Engineer: The site on YhcF, a bacterial transcriptional regulator of the GntR family, mixes greasy helical side chains with acidic residues and a polar loop. How does a nanobody cover the hydrophobic part while satisfying the polar groups around it?

The target sequence: MKIEFDEKRPIYLQIMKAIKQEIATANLKKGDKLPSVREMAEILKVNPNTVQRAYQELEREQITYTQRGMGTFITNDVQKLKSLKKEMAIELVTFFVNEIKNLGFKTEEIIEIVKESLEREVK

The starting nanobody: QVKLEESGGGSVQTGGSLRLTCAASGRALSRYNMGWFRQAPGKEREFVSGILSTGSPIGYADSVKGRFTISRDNAKNTVDLQMNSLKPEDTAIYYCAAISLLTVSFSPESFRYWGQGTQVTVSS

Predicted complex (target, then binder):
Amino acid sequence: MKIEFDEKRPIYLQIMKAIKQEIATANLKKGDKLPSVREMAEILKVNPNTVQRAYQELEREQITYTQRGMGTFITNDVQKLKSLKKEMAIELVTFFVNEIKNLGFKTEEIIEIVKESLEREVK
Amino acid sequence: QVKLEESGGGSVQTGGSLRLTCAASGRALSRYNMGWFRQAPGKEREFVSGILSTGSPIGYADSVKGRFTISRDNAKNTVDLQMNSLKPEDTAIYYCAAISLLTVSFSPESFRYWGQGTQVTVSS
């Protein structure tokens, strides 16, 4: 089990993020069935009510859908799934930019920091 | 990426037993739900058994219930299929496969990572 939750942040949001990340990396595909609320709670070692809330929010965002008596599935809307990866990247970049500007870095400095960091990852 | 390798196949007479082992490398199996599938000559690959990352079995094909037992050992990075009371109808290539622990879609089309398979032959 490699999913560790930050107890200082809502667990259901972290469950949603984990599912979205698996979609973005194509480890979950359109039409795939999610575990039941009870099964997912066992897998993640979290309260079933927390899983239920995460599933409700994913469905509200149209990332999943529920078929009565059959369970919850990843949407078949391919364009929704493609846009999800981009939306997640934009959220990360927005958070990073806001945080590093608060440290007083200018745009060119930020670009250089990112470039150096990416080069260390590759090298 | 996880790499899977099956072992333990072979020839056995009706009523015999075999134990298949799927060993993983590259990534820990605790990150995956696992399945065993089989493919007989001229037939489509079919689900045999599945197991959650927690070690709880998800299910067995009706044709193997009561005879086959799936188990996993995350510390050894293996998944086993104990096959008892084997029948000629169990003759097939057996594959282990891995899927995200966040799905229970146990059709062959849903699984991302596959082993090369091991032959099981059950003679009359």
């Amino acid at each position: 089990m490699k999913i560790e939750f930050d107890e200082k942040r809502p667990i259901y949001l972290q469950i949603m993020k984990a599912i979205k990340q698996e979609i973005a990396t194509a480890n979950l595909k359109k039409g795939d069935k999610l575990p039941s609320v009870r099964e997912m709670a066992e897998i993640l070692k979290v309260n079933p009510n927390t899983v239920q809330r995460a599933y409700q929010e994913l469905e509200r965002e149209q990332i999943t859908y529920t078929q009565r008596g059959m369970g919850t599935f990843i949407t078949n809307d391919v364009q929704k799934l493609k846009s999800l990866k981009k939306e997640m990247a934009i959220e990360l970049v927005t958070f990073f930019v806001n945080e590093i500007k608060n440290l007083g870095f200018k745009t060119e400095e930020i670009i250089e920091i990112v470039k150096e960091s990416l080069e260390r990852e590759v090298k | 990426q996880v790499k899977l390798e099956e072992s333990g196949g072979g020839s056995v007479q009706t009523g015999g037993s075999l134990r298949l082992t799927c060993a993983a490398s590259g990534r820990a199996l605790s990150r995956y739900n696992m399945g065993w599938f089989r493919q007989a000559p001229g037939k489509e690959r079919e689900f045999v058994s599945g197991i959650l990352s927690t070690g709880s079995p998800i299910g067995y094909a009706d044709s193997v219930k009561g005879r086959f037992t799936i188990s996993r050992d995350n510390a050894k990075n293996t998944v086993d299929l104990q096959m008892n009371s084997l029948k000629p109808e169990d003759t097939a290539i057996y594959y282990c496969a891995a899927i995200s622990l966040l799905t229970v879609s146990f059709s062959p089309e849903s699984f991302r990572y596959w082993g090369q398979g091991t032959q099981v032959t059950v003679s009359s």

Analyst: Every structure and binding outcome here is computed, with no measurement behind it. At the start, CDR3 makes most of the contacts. Binder L101 and L102 lie against the target's helices, while T103, V104 and S105 hydrogen-bond to the backbone of target K33. Each round is compared with the parent, the best design so far.

Engineer: The first round pairs R31L with S100R. Binder R31, in CDR1, rests on target K2, and S100, in CDR3, hydrogen-bonds to target E22 and touches N27. What happens?

Analyst: Computed binding goes down, so the parent stays. The variant has no reliable placement on the target. Arginine may be too long for the serine's spot, but either swap could be responsible.

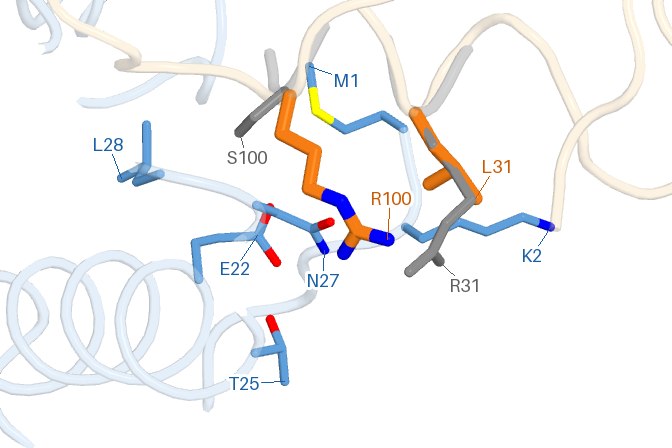
S100R and R31L overlaid on the parent's pose near target K2, E22 and N27, with old side chains gray, new ones orange and target residues blue. Throughout, dashed lines are the polar contacts of just the one model drawn; a bond that most other predictions lack is treated as absent in the text.

Engineer: What about L102H? That CDR3 leucine nestles among target A18, I19, E22, L28 and M40.

Analyst: It is a predicted loss, with no dependable pose to inspect. The patch is largely hydrophobic, and burying a polar imidazole there probably costs more than it returns.

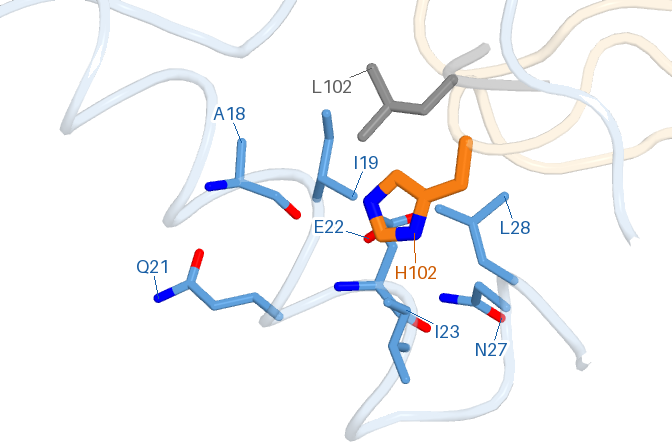
L102H overlaid on the parent's pose, with target A18, I19, E22 and L28.

Engineer: In CDR2, L52 has no consistent target contact. How does L52Y fare?

Analyst: Computed binding falls, and the docking becomes uncertain. With no steady contact to lose, the interface offers no clear explanation.

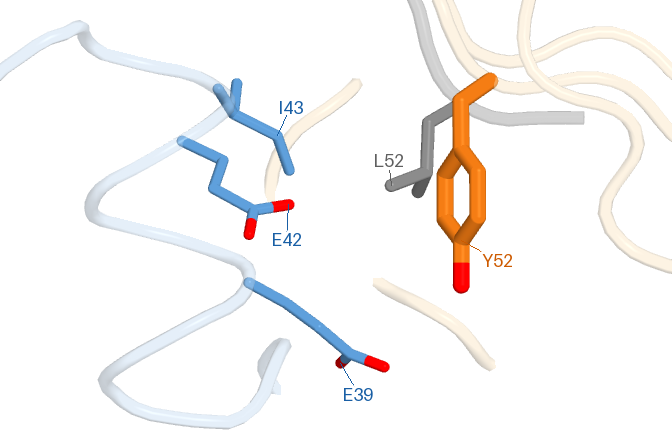
L52Y beside target E39, E42 and I43.

Engineer: S110Y replaces a CDR3 serine that hydrogen-bonds to target D32. What is the result?

Analyst: A predicted loss, without a trustworthy model of the complex. Tyrosine keeps a hydroxyl but holds it much farther from the backbone, so it probably cannot reproduce the serine's bond.

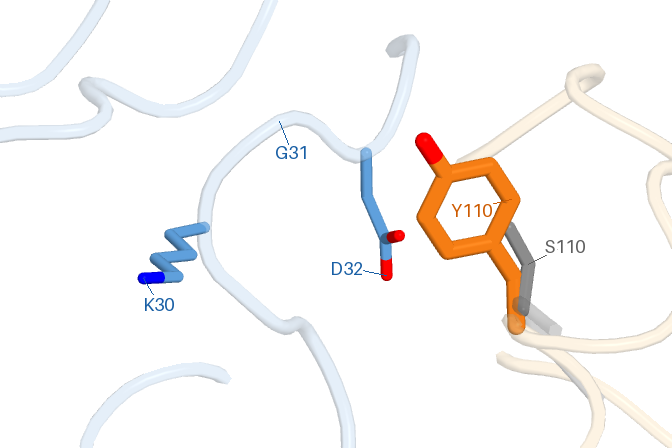
S110Y overlaid on the parent's pose, with target K30, G31 and D32.

Engineer: And L52E, at that CDR2 leucine with no steady partner?

Analyst: Computed binding drops, and no convincing pose emerges. A carboxylate might be repelled by nearby target E39 and E42, though charge cannot explain the loss with tyrosine.

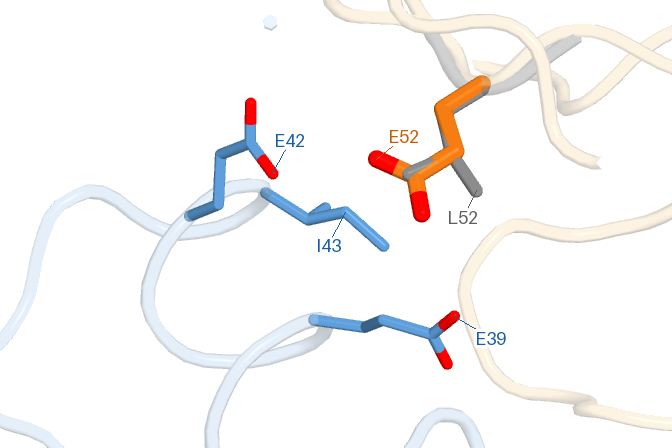
L52E overlaid on the parent's pose, with target E39, E42 and I43.

Engineer: Binder S30, in CDR1, only grazes target M1. What does S30I do?

Analyst: Computed binding is essentially unchanged, and the parent is kept. Isoleucine also just brushes M1, so the position seems too peripheral for the extra hydrophobic surface to count.

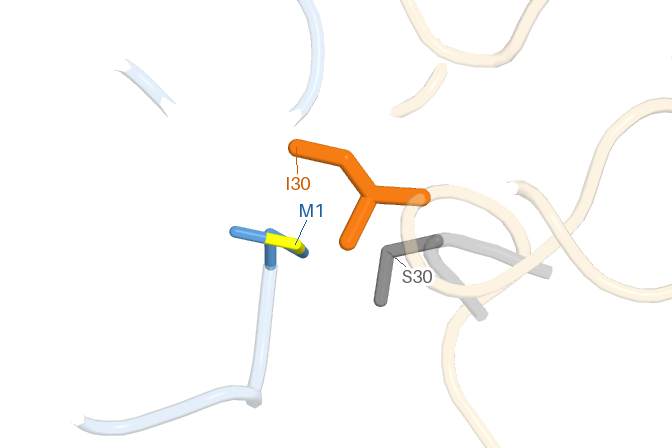
S30I beside target M1.

Engineer: Binder L101, in CDR3, leans on target I43. How does L101F compare?

Analyst: It gives a predicted loss and leaves the binder's placement unresolved. Both side chains are hydrophobic, which suggests that shape matters here, and a flat, rigid ring may fit less well.

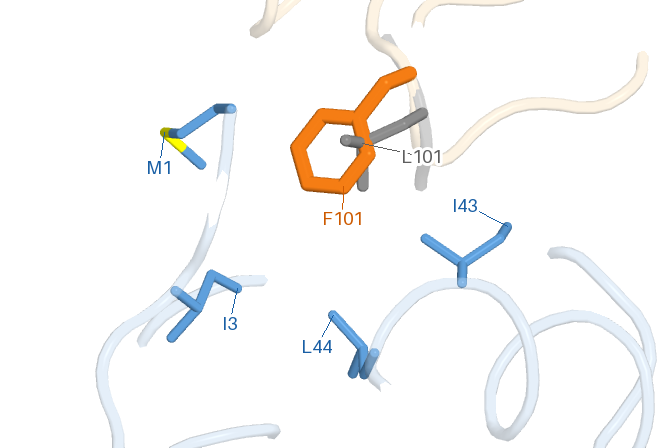
L101F among target M1, I3, I43 and L44.

Engineer: What about L101I, at the same contact with target I43?

Analyst: Computed binding goes down, again with no reliable pose. Isoleucine matches leucine in size but branches closer to the backbone. Together with phenylalanine, it points to a preference for leucine's particular shape.

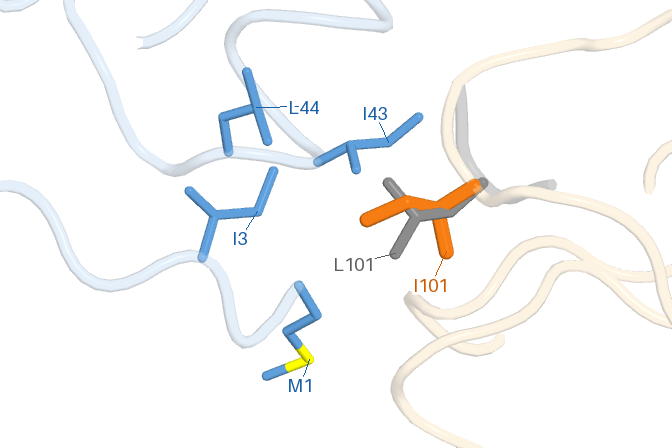
L101I among target M1, I3, I43 and L44.

Engineer: L52V shortens the CDR2 leucine that lacks a regular contact. What follows?

Analyst: A predicted loss, with the complex poorly defined. Larger, charged and smaller replacements all fare worse on this parent. Leucine might support the binder's own loops, but the contacts do not settle it.

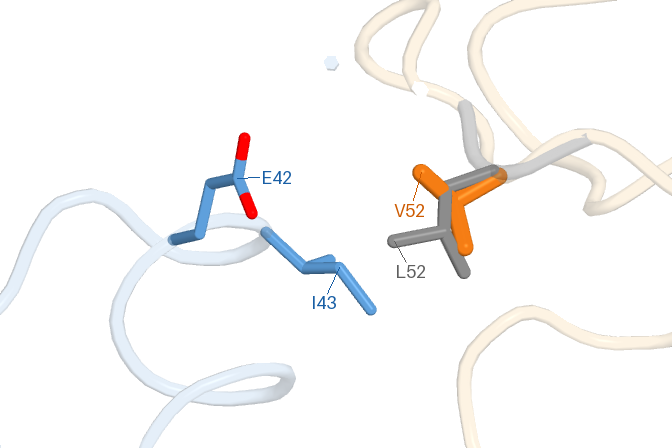
L52V overlaid on the parent's pose, with target E42 and I43.

Engineer: Binder S56, also in CDR2, makes only glancing contact with target E42. How does S56R fare?

Analyst: Computed binding goes up, and this variant becomes the parent. R56 forms a salt bridge with E42. The likely reason is reach plus charge, since arginine brings a positive group to a carboxylate that serine hardly reaches.

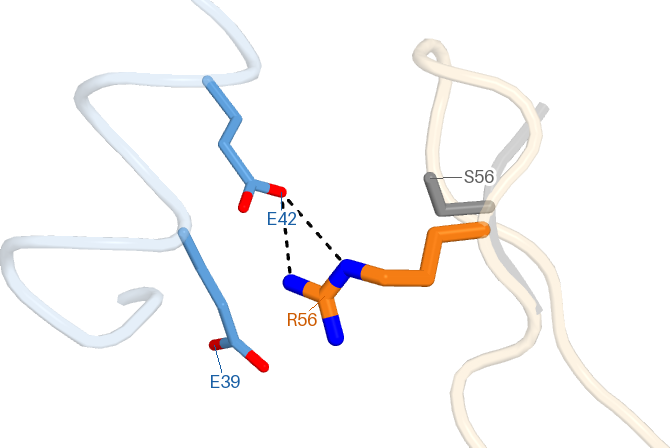
S56R with target E39 and E42.

Engineer: This round combines L101I and R112T in CDR3. L101 sits against target I43, and R112 hydrogen-bonds to target N27. What happens?

Analyst: The pair is a predicted loss and is dropped. I101 still meets I43, but T112 only skims target N27 and K29, and a backbone hydrogen bond between binder E109 and target K29 disappears. A looser hold on that loop may contribute, although L101I already hurts by itself on the earlier parent.

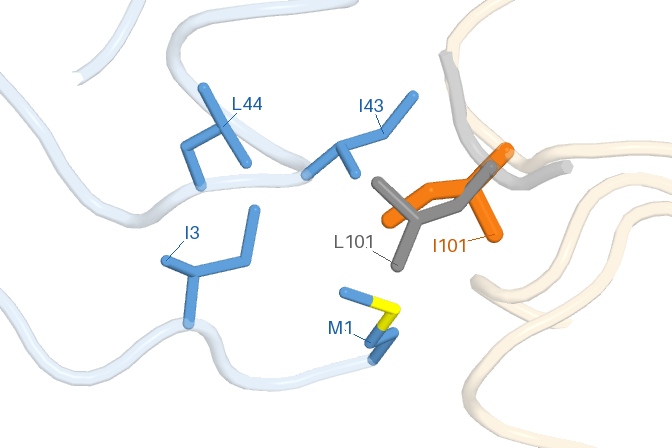
L101I with target M1, I3, I43 and L44.

Engineer: Binder T54, in CDR2, lies against target E42 and I43. What does T54D do?

Analyst: Computed binding falls steeply, and no credible pose remains. Aspartate would put a negative charge beside E42 and remove threonine's methyl group, so repulsion and poorer packing are both plausible.

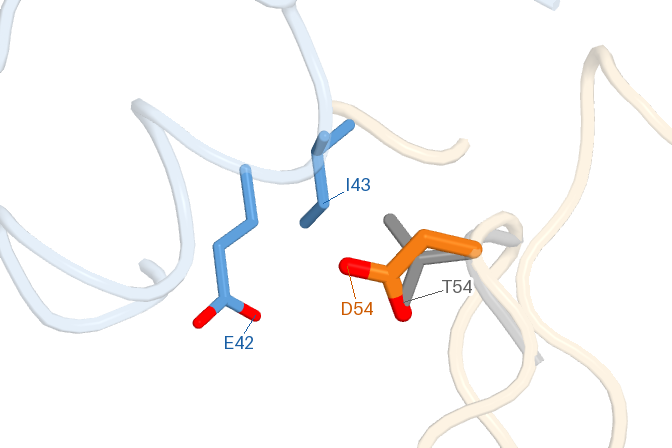
T54D overlaid on the parent's pose, with target E42 and I43.

Engineer: In CDR3, T103 touches target L28 and hydrogen-bonds to the backbone of target K33. What about T103N?

Analyst: That is a large predicted gain, and N103 joins R56 in the parent. Asparagine trades the K33 bond for hydrogen bonds to target D32 and the backbone of target N27, while resting against L28 and D32. Binder V104 also picks up target L34. The amide can probably bridge parts of this loop that threonine's lone hydroxyl cannot span.

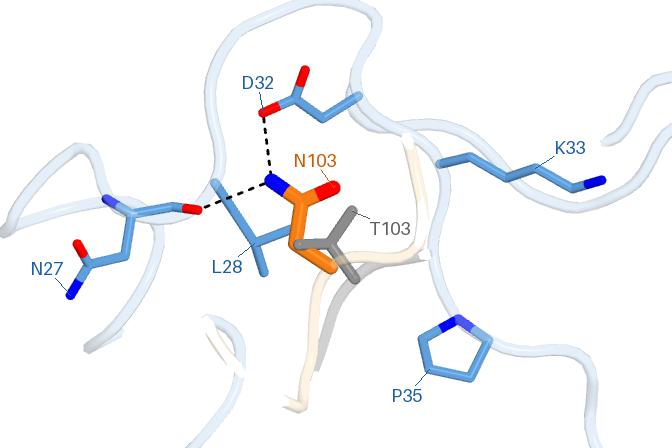
T103N with target N27, L28, D32 and K33.

Engineer: In this parent, binder L52 now rests on target E39. How does L52F compare?

Analyst: Computed binding holds about level, so leucine stays. Phenylalanine reaches both target E39 and I43, but binder T54 stops packing against target E42. The two changes may offset each other.

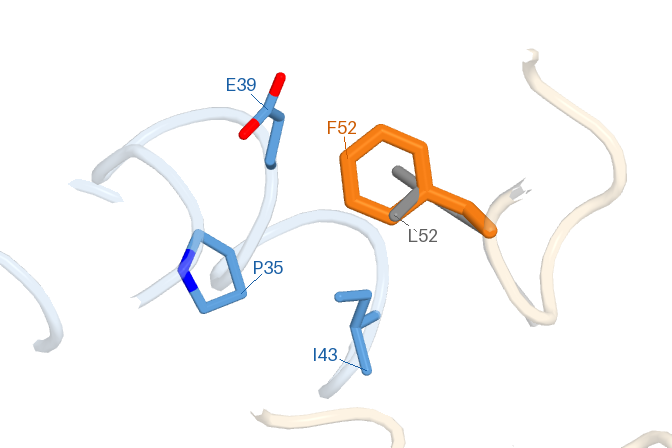
L52F with target P35, E39 and I43.

Engineer: Binder I58, in CDR2, just brushes target E39. What comes of I58H?

Analyst: There is no appreciable predicted change, and the swap is not kept. Histidine engages E39 just as lightly, and binder L101 loses a contact with target M1. Position 58 seems to lie on the fringe.

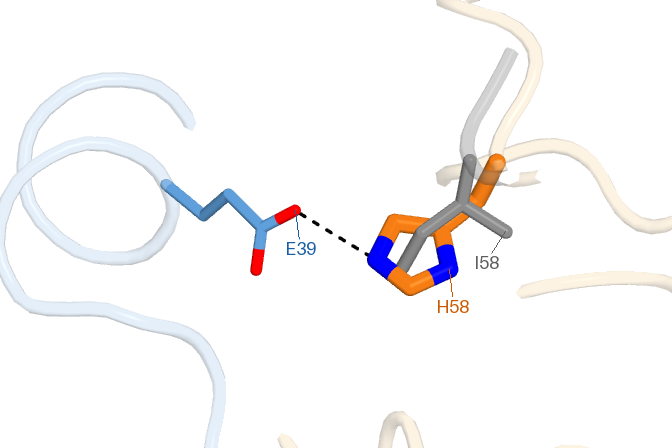
I58H beside target E39.

Engineer: What about R31L alone? In this parent, the CDR1 arginine only grazes target M1.

Analyst: Computed binding goes down sharply. Leucine settles against M1, while binder L52 loses its contact with target E39. Those small shifts hardly explain so large a loss, though arginine may support the loop's shape or complement the site's acidic residues from a distance. It also cautions against blaming the first round on S100R alone.

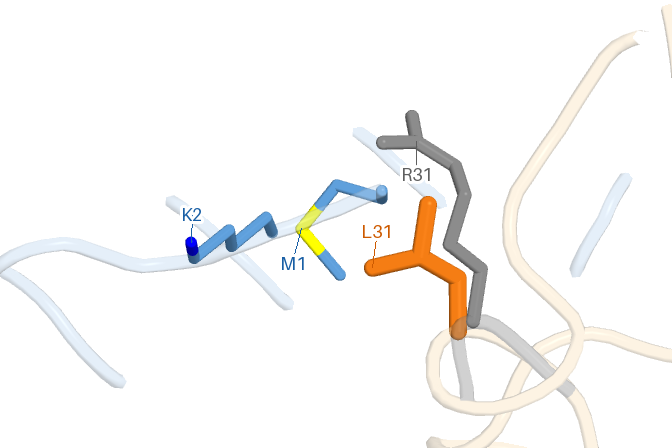
R31L beside target M1 and K2.

Engineer: This round pairs L52I with F106Y. Binder L52 rests on target E39, and F106, in CDR3, has no lasting target contact. What is the result?

Analyst: A predicted gain, and both swaps are carried forward. I52 contacts target E39 and I43, binder T54 gives up I43, and Y106 still has no steady partner. Isoleucine may fit the helix better, but phenylalanine at 52 reaches the same residues without a gain, and Y106 could act through loop shape. Neither swap can take the credit alone.

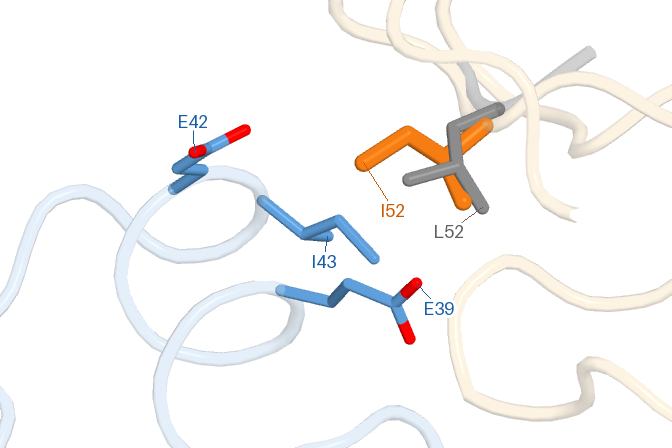
L52I with target E39, E42 and I43.

Engineer: Which design comes out best overall?

Analyst: The one carrying L52I, S56R, T103N and F106Y. Its computed binding is far above the start's, and its interface is modelled with confidence.

Its sequence: QVKLEESGGGSVQTGGSLRLTCAASGRALSRYNMGWFRQAPGKEREFVSGIISTGRPIGYADSVKGRFTISRDNAKNTVDLQMNSLKPEDTAIYYCAAISLLNVSYSPESFRYWGQGTQVTVSS

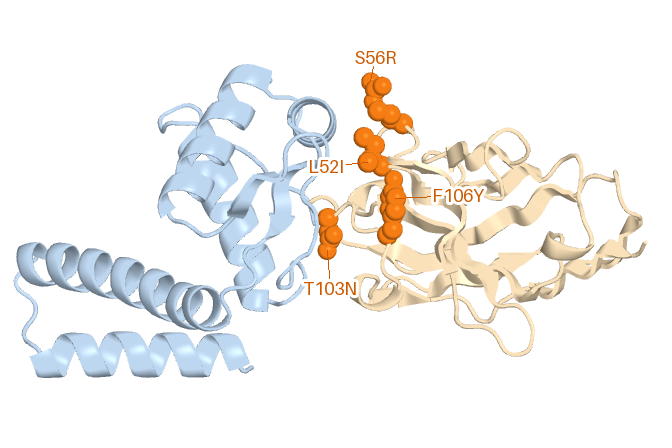
The whole final complex, with the target pale blue, the binder pale orange and the side chains changed from the start as orange spheres.

Engineer: So what does this target want from a binder?

Analyst: The predictions favor a CDR3 with a hydrophobic center and polar flanks. Leucine suits binder position 101, against target M1 and I43, and position 102, against target A18, I19 and M40. Binder V104 pairs its backbone with target K33 and lies against L34 and P35. Asparagine at 103 and small serines at 105 and 110 all hydrogen-bond to target D32, while binder S100 bonds to target E22, R112 to target N27, and E109 to target K29 through a backbone bond.

In CDR2, they favor arginine at 56 and threonine at 54, both engaging target E42. Isoleucine at 52 covers target E39 and I43, though its predicted benefit appears only alongside Y106. In CDR1, they favor keeping R31 despite its sparse contacts.

They disfavor acidic side chains at binder positions 52 and 54, tyrosine or valine at 52 on the starting design, histidine at 102, phenylalanine or isoleucine at 101, and a bulky tyrosine at 110. The swaps at the fringe, at 30 and 58, leave computed binding about where it is.